Swapping side chains in a minibinder against a bacterial lipoprotein

Target, a bacterial lipoprotein or one domain of it: MSIRQRFRLGMLTVALLGGWTASATTQLRVDVTQLSQEADAVVHGVVRRVESRWSGDGRRIVTDIEVQVTDPLKGQPGNTVLVTQPGGEVGDIGQTVHGLATFKKDEEVVVFLQKRGATAFRVAGMAQGKFQVRRDEAGKPAMAIPEHSDALLLDPVTRKPTTATEKPRTLEELKATVRAALKKGSTP

Starting binder: QYKYQKYHITIFIKKNGNEITIEIDIPYDYGDGEDDDEDNFFGNDEVDEIFELIRRAKIKLEKQ

Predicted starting complex, target first:
């Protein structure tokens, strides 16, 4: 083995010949109250750019997501926020990190964000920290649709698998829940 | 036992209509979000080495 290699054995599984996908991303379930309290920023906005690139050191693929802020629900994120997360495709090489939120240009979203370095954010709770805003008809309220992923969710108390998921709600109900969570977490 | 949270990652390279796929599980034991290495991005040294090998293989294939 090269002295320049640093291995963390036991946690790397390479299944080049195995066709089974028994593994999944496993994460603790979080609700909107927890996401609100743990996030550094909560943003209602519109995705303006999704672009995959090699990292600055060239060692991995990352995706930049630029969100134009319509309504800053928590924090002071400015007019535009940058979300950076691992994965994406550059040319013929790519990486998928299962359980991450996905983004499409022009998508209207509510996202729960944690600071990452000086200038960027990550999505708190992976896919759990993203809601798609859907406007189906004029005169009806916009809906906030929770993003689903192939992650296995665990109950945060029992550590056992759970099928409990967020339900769609109106955008205004989601915003009200965020604001209520911030008041409860504040000490008068 | 299921105490671990983990990330399941698929890495792929495409060439001439073919695709090689590598699946990797990475544990969450980089901390519980508060003190984890945010610069790691789930890409620990093992994942980075696999990415580098795939990238080098792609360059060699392109040279013929």
């Amino acid at each position: 083995m090269s002295i320049r290699q640093r291995f963390r054995l036991g946690m790397l599984t390479v299944a080049l010949l195995g066709g089974w996908t028994a593994s999944a991303t496993t994460q603790l379930r979080v609700d909107v109250t927890q996401l609100s309290q743990e996030a550094d920023a909560v943003v209602h906005g519109v995705v303006r750019r999704v672009e995959s690139r090699w990292s600055g050191d060239g060692r991995r693929i990352v995706t930049d997501i630029e969100v134009q802020v319509t309504d800053p629900l928590k924090g002071q994120p400015g007019n535009t926020v940058l979300v950076t997360q691992p994965g994406g495709e550059v040319g013929d090489i790519g990486q998928t990190v299962h359980g991450l939120a996905t983004f499409k240009k022009d998508e209207e979203v509510v996202v729960f964000l944690q600071k990452r370095g000086a200038t960027a954010f990550r999505v708190a709770g992976m896919a759990q920290g993203k809601f798609q805003v859907r406007r189906d008809e004029a005169g009806k309220p916009a809906m906030a649709i929770p993003e689903h992923s192939d992650a296995l969710l665990l109950d945060p108390v029992t550590r056992k698998p759970t099928t409990a998921t967020e339900k769609p709600r109106t955008l205004e109900e989601l915003k009200a829940t965020v604001r209520a969570a911030l008041k409860k977490g504040s000490t008068p | 036992q299921y105490k671990y949270q983990k990330y399941h990652i698929t890495i792929f390279i495409k060439k001439n209509g073919n695709e090689i796929t590598i699946e990797i599980d990475i544990p969450y034991d980089y901390g519980d979000g508060e003190d984890d290495d945010e610069d790691n991005f789930f890409g620990n040294d093992e994942v980075d080495e696999i990415f580098e090998l795939i990238r080098r293989a792609k360059i060699k294939l392109e040279k013929q």

Every structure and binding effect here is predicted by computer, not measured.

What does E19I+F51H do to the starting binder? Result: predicted affinity increases, and both swaps enter the working design. In the binder's helix, Phe51 lies against target Trp54, Ile61 and residues 93 to 95, whereas the smaller, more polar His51 meets target Arg59 as the binder repositions. On the binder's second strand, Ile19 grazes target Gln5 and Arg8, where Glu19 had no stable partner. These contacts offer no obvious reason for the gain.

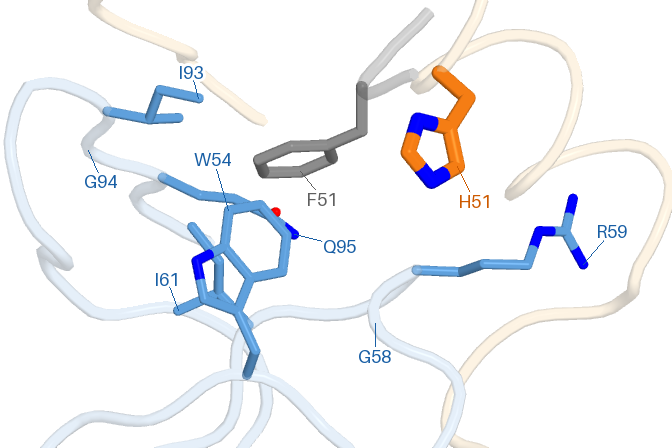
F51H with target Trp54, Arg59, Ile61 and Ile93; old side chains are gray, new ones orange and target residues blue. Here and below, any dashes link polar atoms that lie close in one sampled model; the text follows the consensus of the predictions, so the two can differ.

How does Q5F+D37Q+Q64L fare? Result: it is predicted to boost binding, and all three swaps stay. Binder loop residue 5 moves from target Gln27 to Leu28, Leu154 and Arg159, a plausible home for an aromatic ring given the two leucines. Binder Gln37 gives up the aspartate's backbone hydrogen bond to target Arg116, and terminal Leu64 finds no partner. Phe5 is the likeliest contributor, though it is not tested alone.

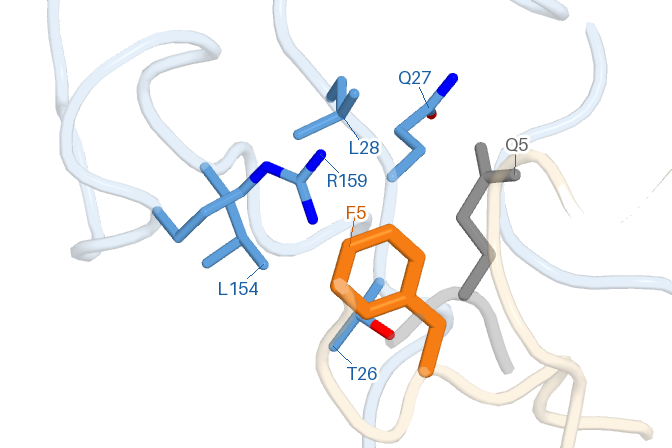
Q5F with target Gln27, Leu28, Leu154 and Arg159.

What about P27V+D39H+F41T? Result: the predicted effect is strongly negative. The variant cannot be placed reliably on the target, so only the old contacts are informative. In the binder's long loop, Asp39 forms a salt bridge with target Arg116, and Phe41 covers target Pro86, Val97, Leu100 and Met126. Removing both the charge and the greasy ring may be costly, and binder Pro27, though hardly in contact, could matter for shape.

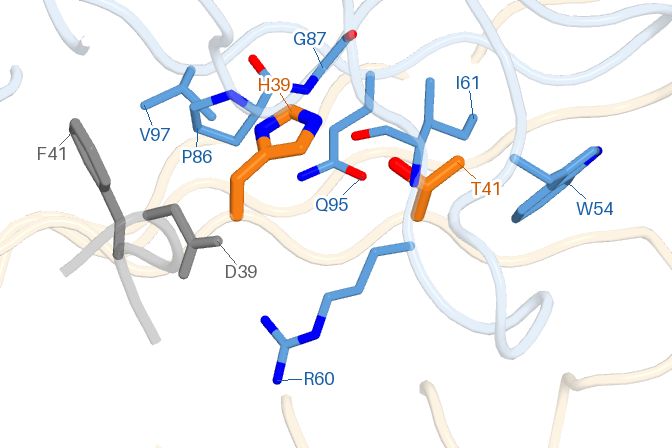
F41T and D39H, overlaid on the earlier design's pose, near target Pro86 and Val97.

Does T21E+D36L+F41P change the picture? Result: it is predicted to stabilize the complex, and the working design takes all three swaps. Binder Thr21 had no lasting contact, but Glu21 makes a salt bridge and backbone hydrogen bonding with target Arg6. As the binder resettles, its Ile19 and Ile20 engage the same target strand. In the loop, Leu36 trades a backbone hydrogen bond to target Arg122 for a place among target Val30, Gln34, Glu38 and Ala124, where an aspartate would face a like charge. Binder Pro41 keeps only target Val97, so a ring as large as phenylalanine's appears dispensable here.

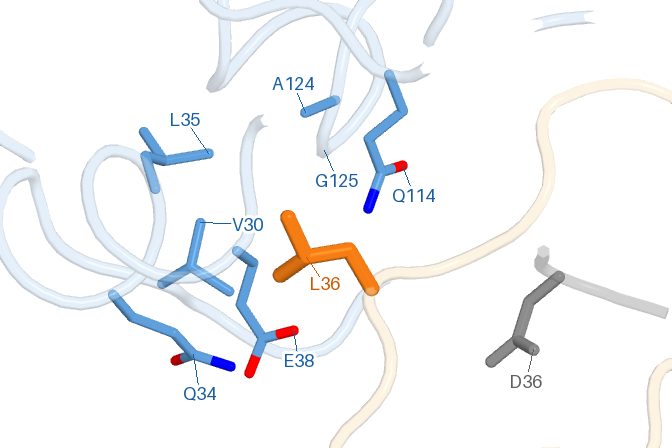
D36L, with the old binder overlaid on the new pose, near target Val30, Gln34, Glu38 and Ala124.

What happens with F12Y+D39F+F42D? Result: predicted affinity decreases sharply. On the binder's first strand, Tyr12 keeps the old contacts and adds a hydrogen bond to target Glu89. Binder Phe39 touches target Pro86 and Val97 but cannot replace the salt bridge to Arg116. Its loop neighbour Asp42 pairs with target Arg60, abandoning the phenylalanine's nonpolar contact with Pro86 and Val97. The loop swaps look the more suspect, and binder Ile19 and Ile20 also lose their hold.

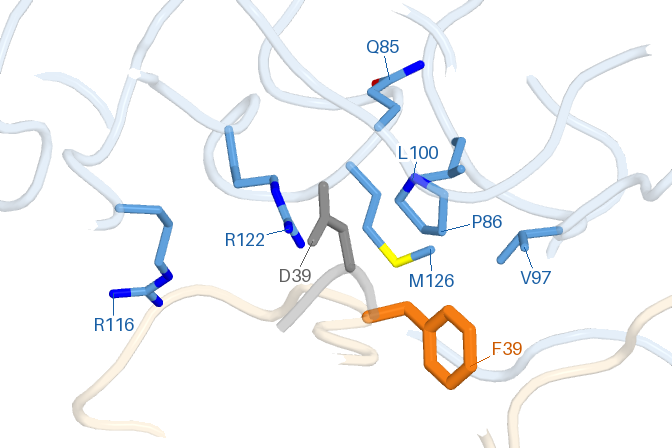
D39F with target Pro86, Val97, Arg116 and Arg122.

And I24F+D39F+N44E? Result: this set is predicted to diminish binding. Binder Phe39 now has no consistent partner, where the aspartate reached target Pro86, Leu100, Arg116 and Arg122. On the second strand, Phe24 retains target Ile3 but loses Met1. In the helix, Glu44 turns hydrogen bonds with target Arg59 and Arg60 into salt bridges, which evidently does not rescue the combination.

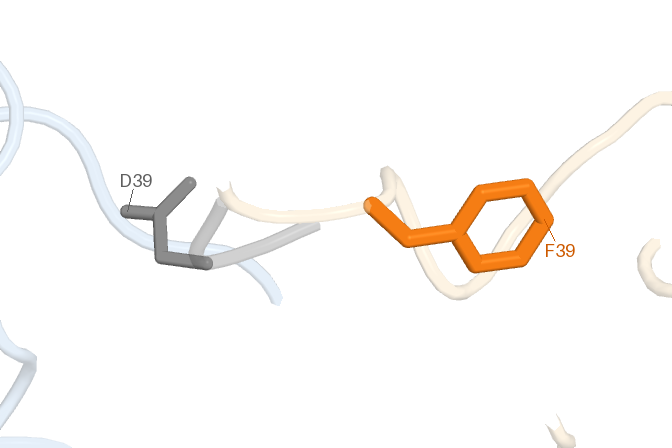
D39F, with the old binder overlaid on the new pose and no target residue near enough to draw.

Where does F5L+I24F+Y30E lead? Result: it is predicted to destabilize the complex considerably. Binder Leu5 reaches target Gln27 and Leu28, missing the ring's contacts with Leu154 and Arg159. Binder loop residue Glu30 pairs with that arginine but surrenders the tyrosine's contact with target Leu28. Phe24 again loses target Met1, touching Ile3 and Met11, and backbone pairing with target Arg6 and Arg8 disappears. Thinner coverage around Leu28 and a loosened strand could both contribute.

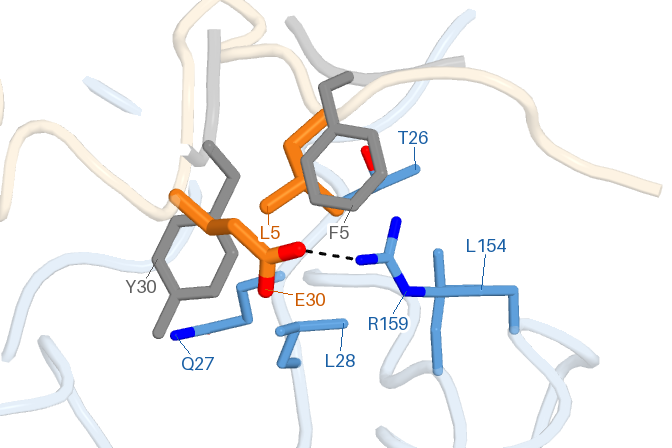
F5L and Y30E with target Gln27, Leu28, Leu154 and Arg159.

What is the effect of Y4E+Y7N? Result: the pair is predicted to be highly deleterious. Binder loop residue 4, previously at the fringe of the interface, gains a backbone hydrogen bond to target Thr26. On the first strand, Tyr7 rests against target Met126, which the short, polar Asn7 only brushes. Methionine sits well against aromatic rings, so that loss may matter.

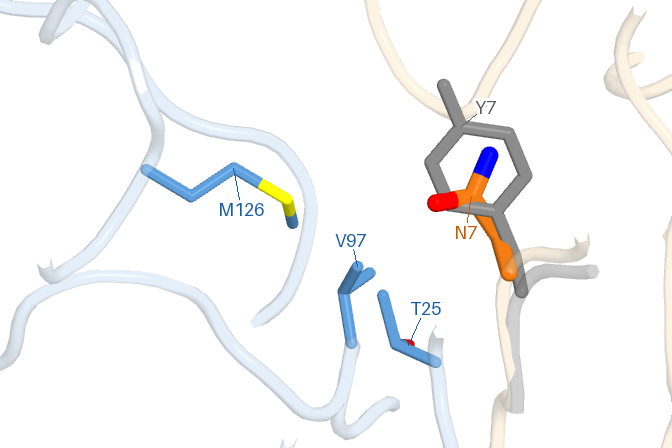
Y7N with target Thr25, Val97 and Met126.

How does Y7N+K60L compare with the working design? Result: predicted affinity again falls steeply. Binder Leu60, in the helix, contacts target Phe7 just as the lysine did. Asn7 once more scarcely reaches target Met126, and binder Phe42 loses target Val97. Two large drops sharing Y7N implicate the tyrosine, although neither trial isolates it.

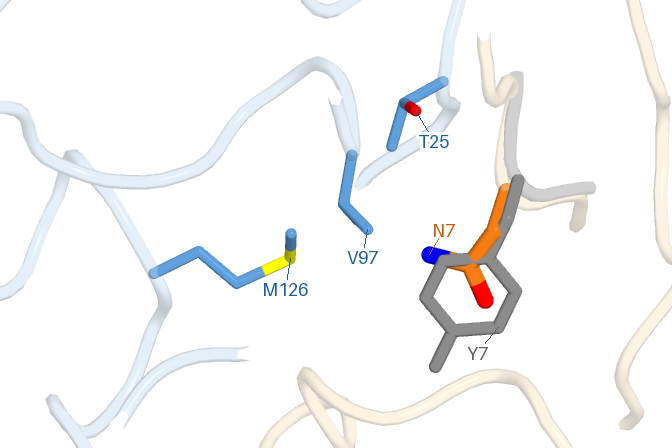
Y7N, here accompanied by K60L, with target Thr25, Val97 and Met126.

What do the threonines of K6T+I9T+Q37T bring? Result: a large negative effect is predicted. On the binder's first strand, Thr6 preserves backbone pairing with target Thr26 but drops the lysine's hydrogen bond to Ser23. Thr9 stays against target Val97 and adds hydrogen bonds to Gln95 and Thr96. In the loop, Thr37 loses the contacts that the glutamine by now makes with target Thr26, Gln27 and Met126. Shorter side chains at binder positions 6 and 37 may lack the necessary reach.

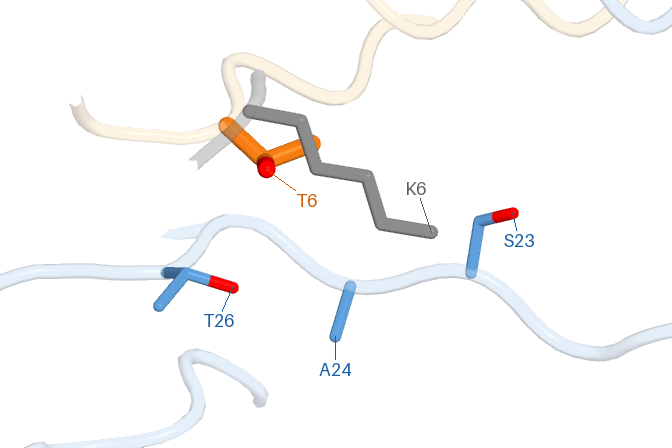
K6T with target Ser23, Ala24 and Thr26.

What comes of Y4F+F12Y+E49I? Result: it is predicted to be neutral, and the working design stands. Binder Phe4 sheds the tyrosine's marginal contacts, while helix residue Ile49 keeps target Met1 but loses Ile3. Binder Tyr12 again adds a hydrogen bond to target Glu89. Its apparent tolerance here suggests that the loop swaps drove the earlier drop with F12Y+D39F+F42D.

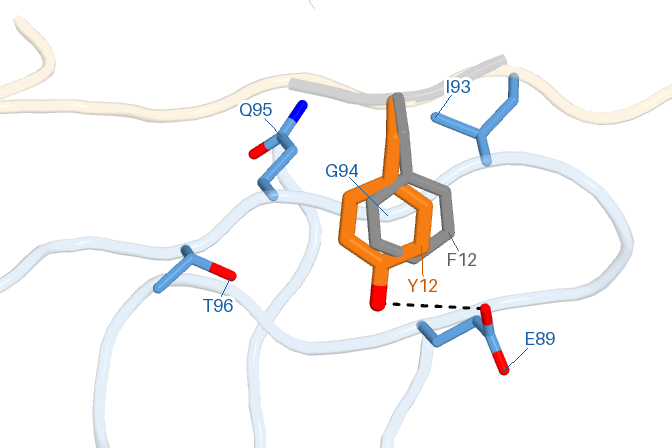
F12Y with target Glu89, Gly94 and their neighbours.

Does K3Y+D39F make a difference? Result: predicted affinity decreases. Near the binder's N-terminus, Tyr3 finds target Leu154 and Pro161, where the lysine had no regular partner. Binder Phe39, however, loses the salt bridge to target Arg116 and only skims Arg122, while nearby Leu36 and Gln37 also shed contacts. Every variant replacing Asp39 has fared worse, consistent with this arginine-flanked site preferring an acid.

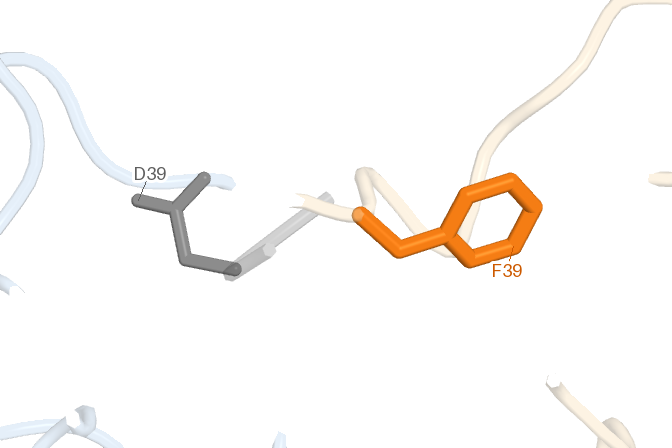
D39F, with the old binder superimposed on the new pose and no target residue within drawing range.

What follows from Y4T+F42Y+I54W? Result: it is predicted to diminish binding greatly. Binder Thr4 meets target Gln27, and Tyr42 keeps target Pro86 and Val97 but loses a backbone hydrogen bond to Arg60. In the helix, bulky Trp54 fails to maintain the isoleucine's contact with target Ile93. The binder sits differently, and its Lys6 loses target Ser23. The contacts do not single out one cause.

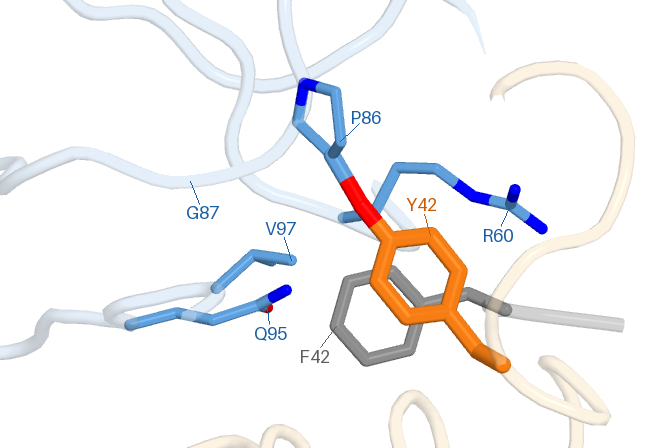
F42Y with target Arg60, Pro86 and Val97.

How about D25T+E38D+D48Y? Result: the predicted effect is markedly negative. Each swap removes a salt bridge to a target arginine: binder Asp25 on the second strand had Arg4, Glu38 in the loop had Arg122, and Asp48 in the helix had Arg59. Thr25 also loses backbone pairing with target Ser2, while Asp38 and Tyr48 have no settled partners. Since binder Asp38 is still acidic, length may matter as well as charge.

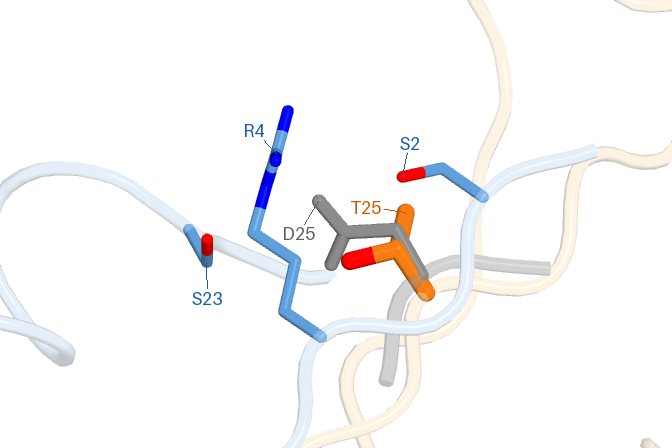
D25T with target Ser2, Arg4 and Ser23.

What does E21Q+I24V+G43S do? Result: it is predicted to be deleterious. Uncharged binder Gln21 loses both the salt bridge and backbone pairing with target Arg6, merely grazing Ala15. The smaller Val24 loses target Met1 and Ile3, while loop residue Ser43, like the glycine, hardly engages target Arg60. Binder Ile19 also leaves target Arg8, suggesting that the second strand has loosened.

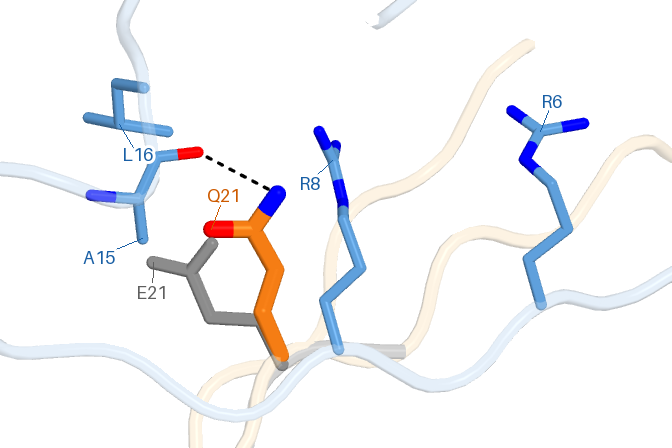
E21Q with target Arg6, Arg8, Ala15 and Leu16.

The best design overall carries E19I+F51H, Q5F+D37Q+Q64L and T21E+D36L+F41P. Its predicted binding is far better than the starting binder's, and its interface is modelled with confidence.

Final binder: QYKYFKYHITIFIKKNGNIIEIEIDIPYDYGDGEDLQEDNPFGNDEVDEIHELIRRAKIKLEKL

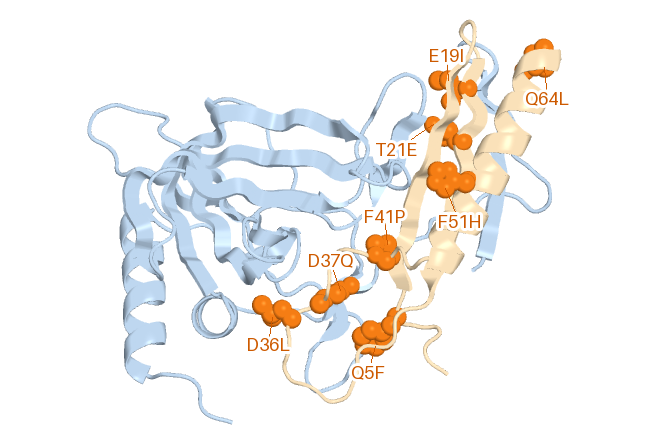
The final complex, with the target pale blue, the binder pale orange and side chains differing from the start as orange spheres.

For this target, the predictions favor a binder that pairs backbones along two strands. Binder residues 6 to 14 engage target Thr26 and residues 92 to 98, while binder residues 19 to 25 run along target residues 2 to 8. Acidic side chains suit binder positions 21, 23 and 25, facing target Arg6 and Arg4, and positions 38, 39 and 48, facing target Arg122, Arg116 and Arg59.

The predictions also favor aromatic rings at binder positions 5 and 30 by target Leu28, at 7 by Met126 and at 42 by Pro86 and Val97. Aliphatic side chains fit binder positions 24, 36 and 54, and long polar ones fit 6 and 37, while position 12 appears to accept phenylalanine or tyrosine. They argue against trading arginine-facing acids for aromatics, shrinking Tyr7 or resizing Ile24. Because swaps always come in groups, each preference remains an inference.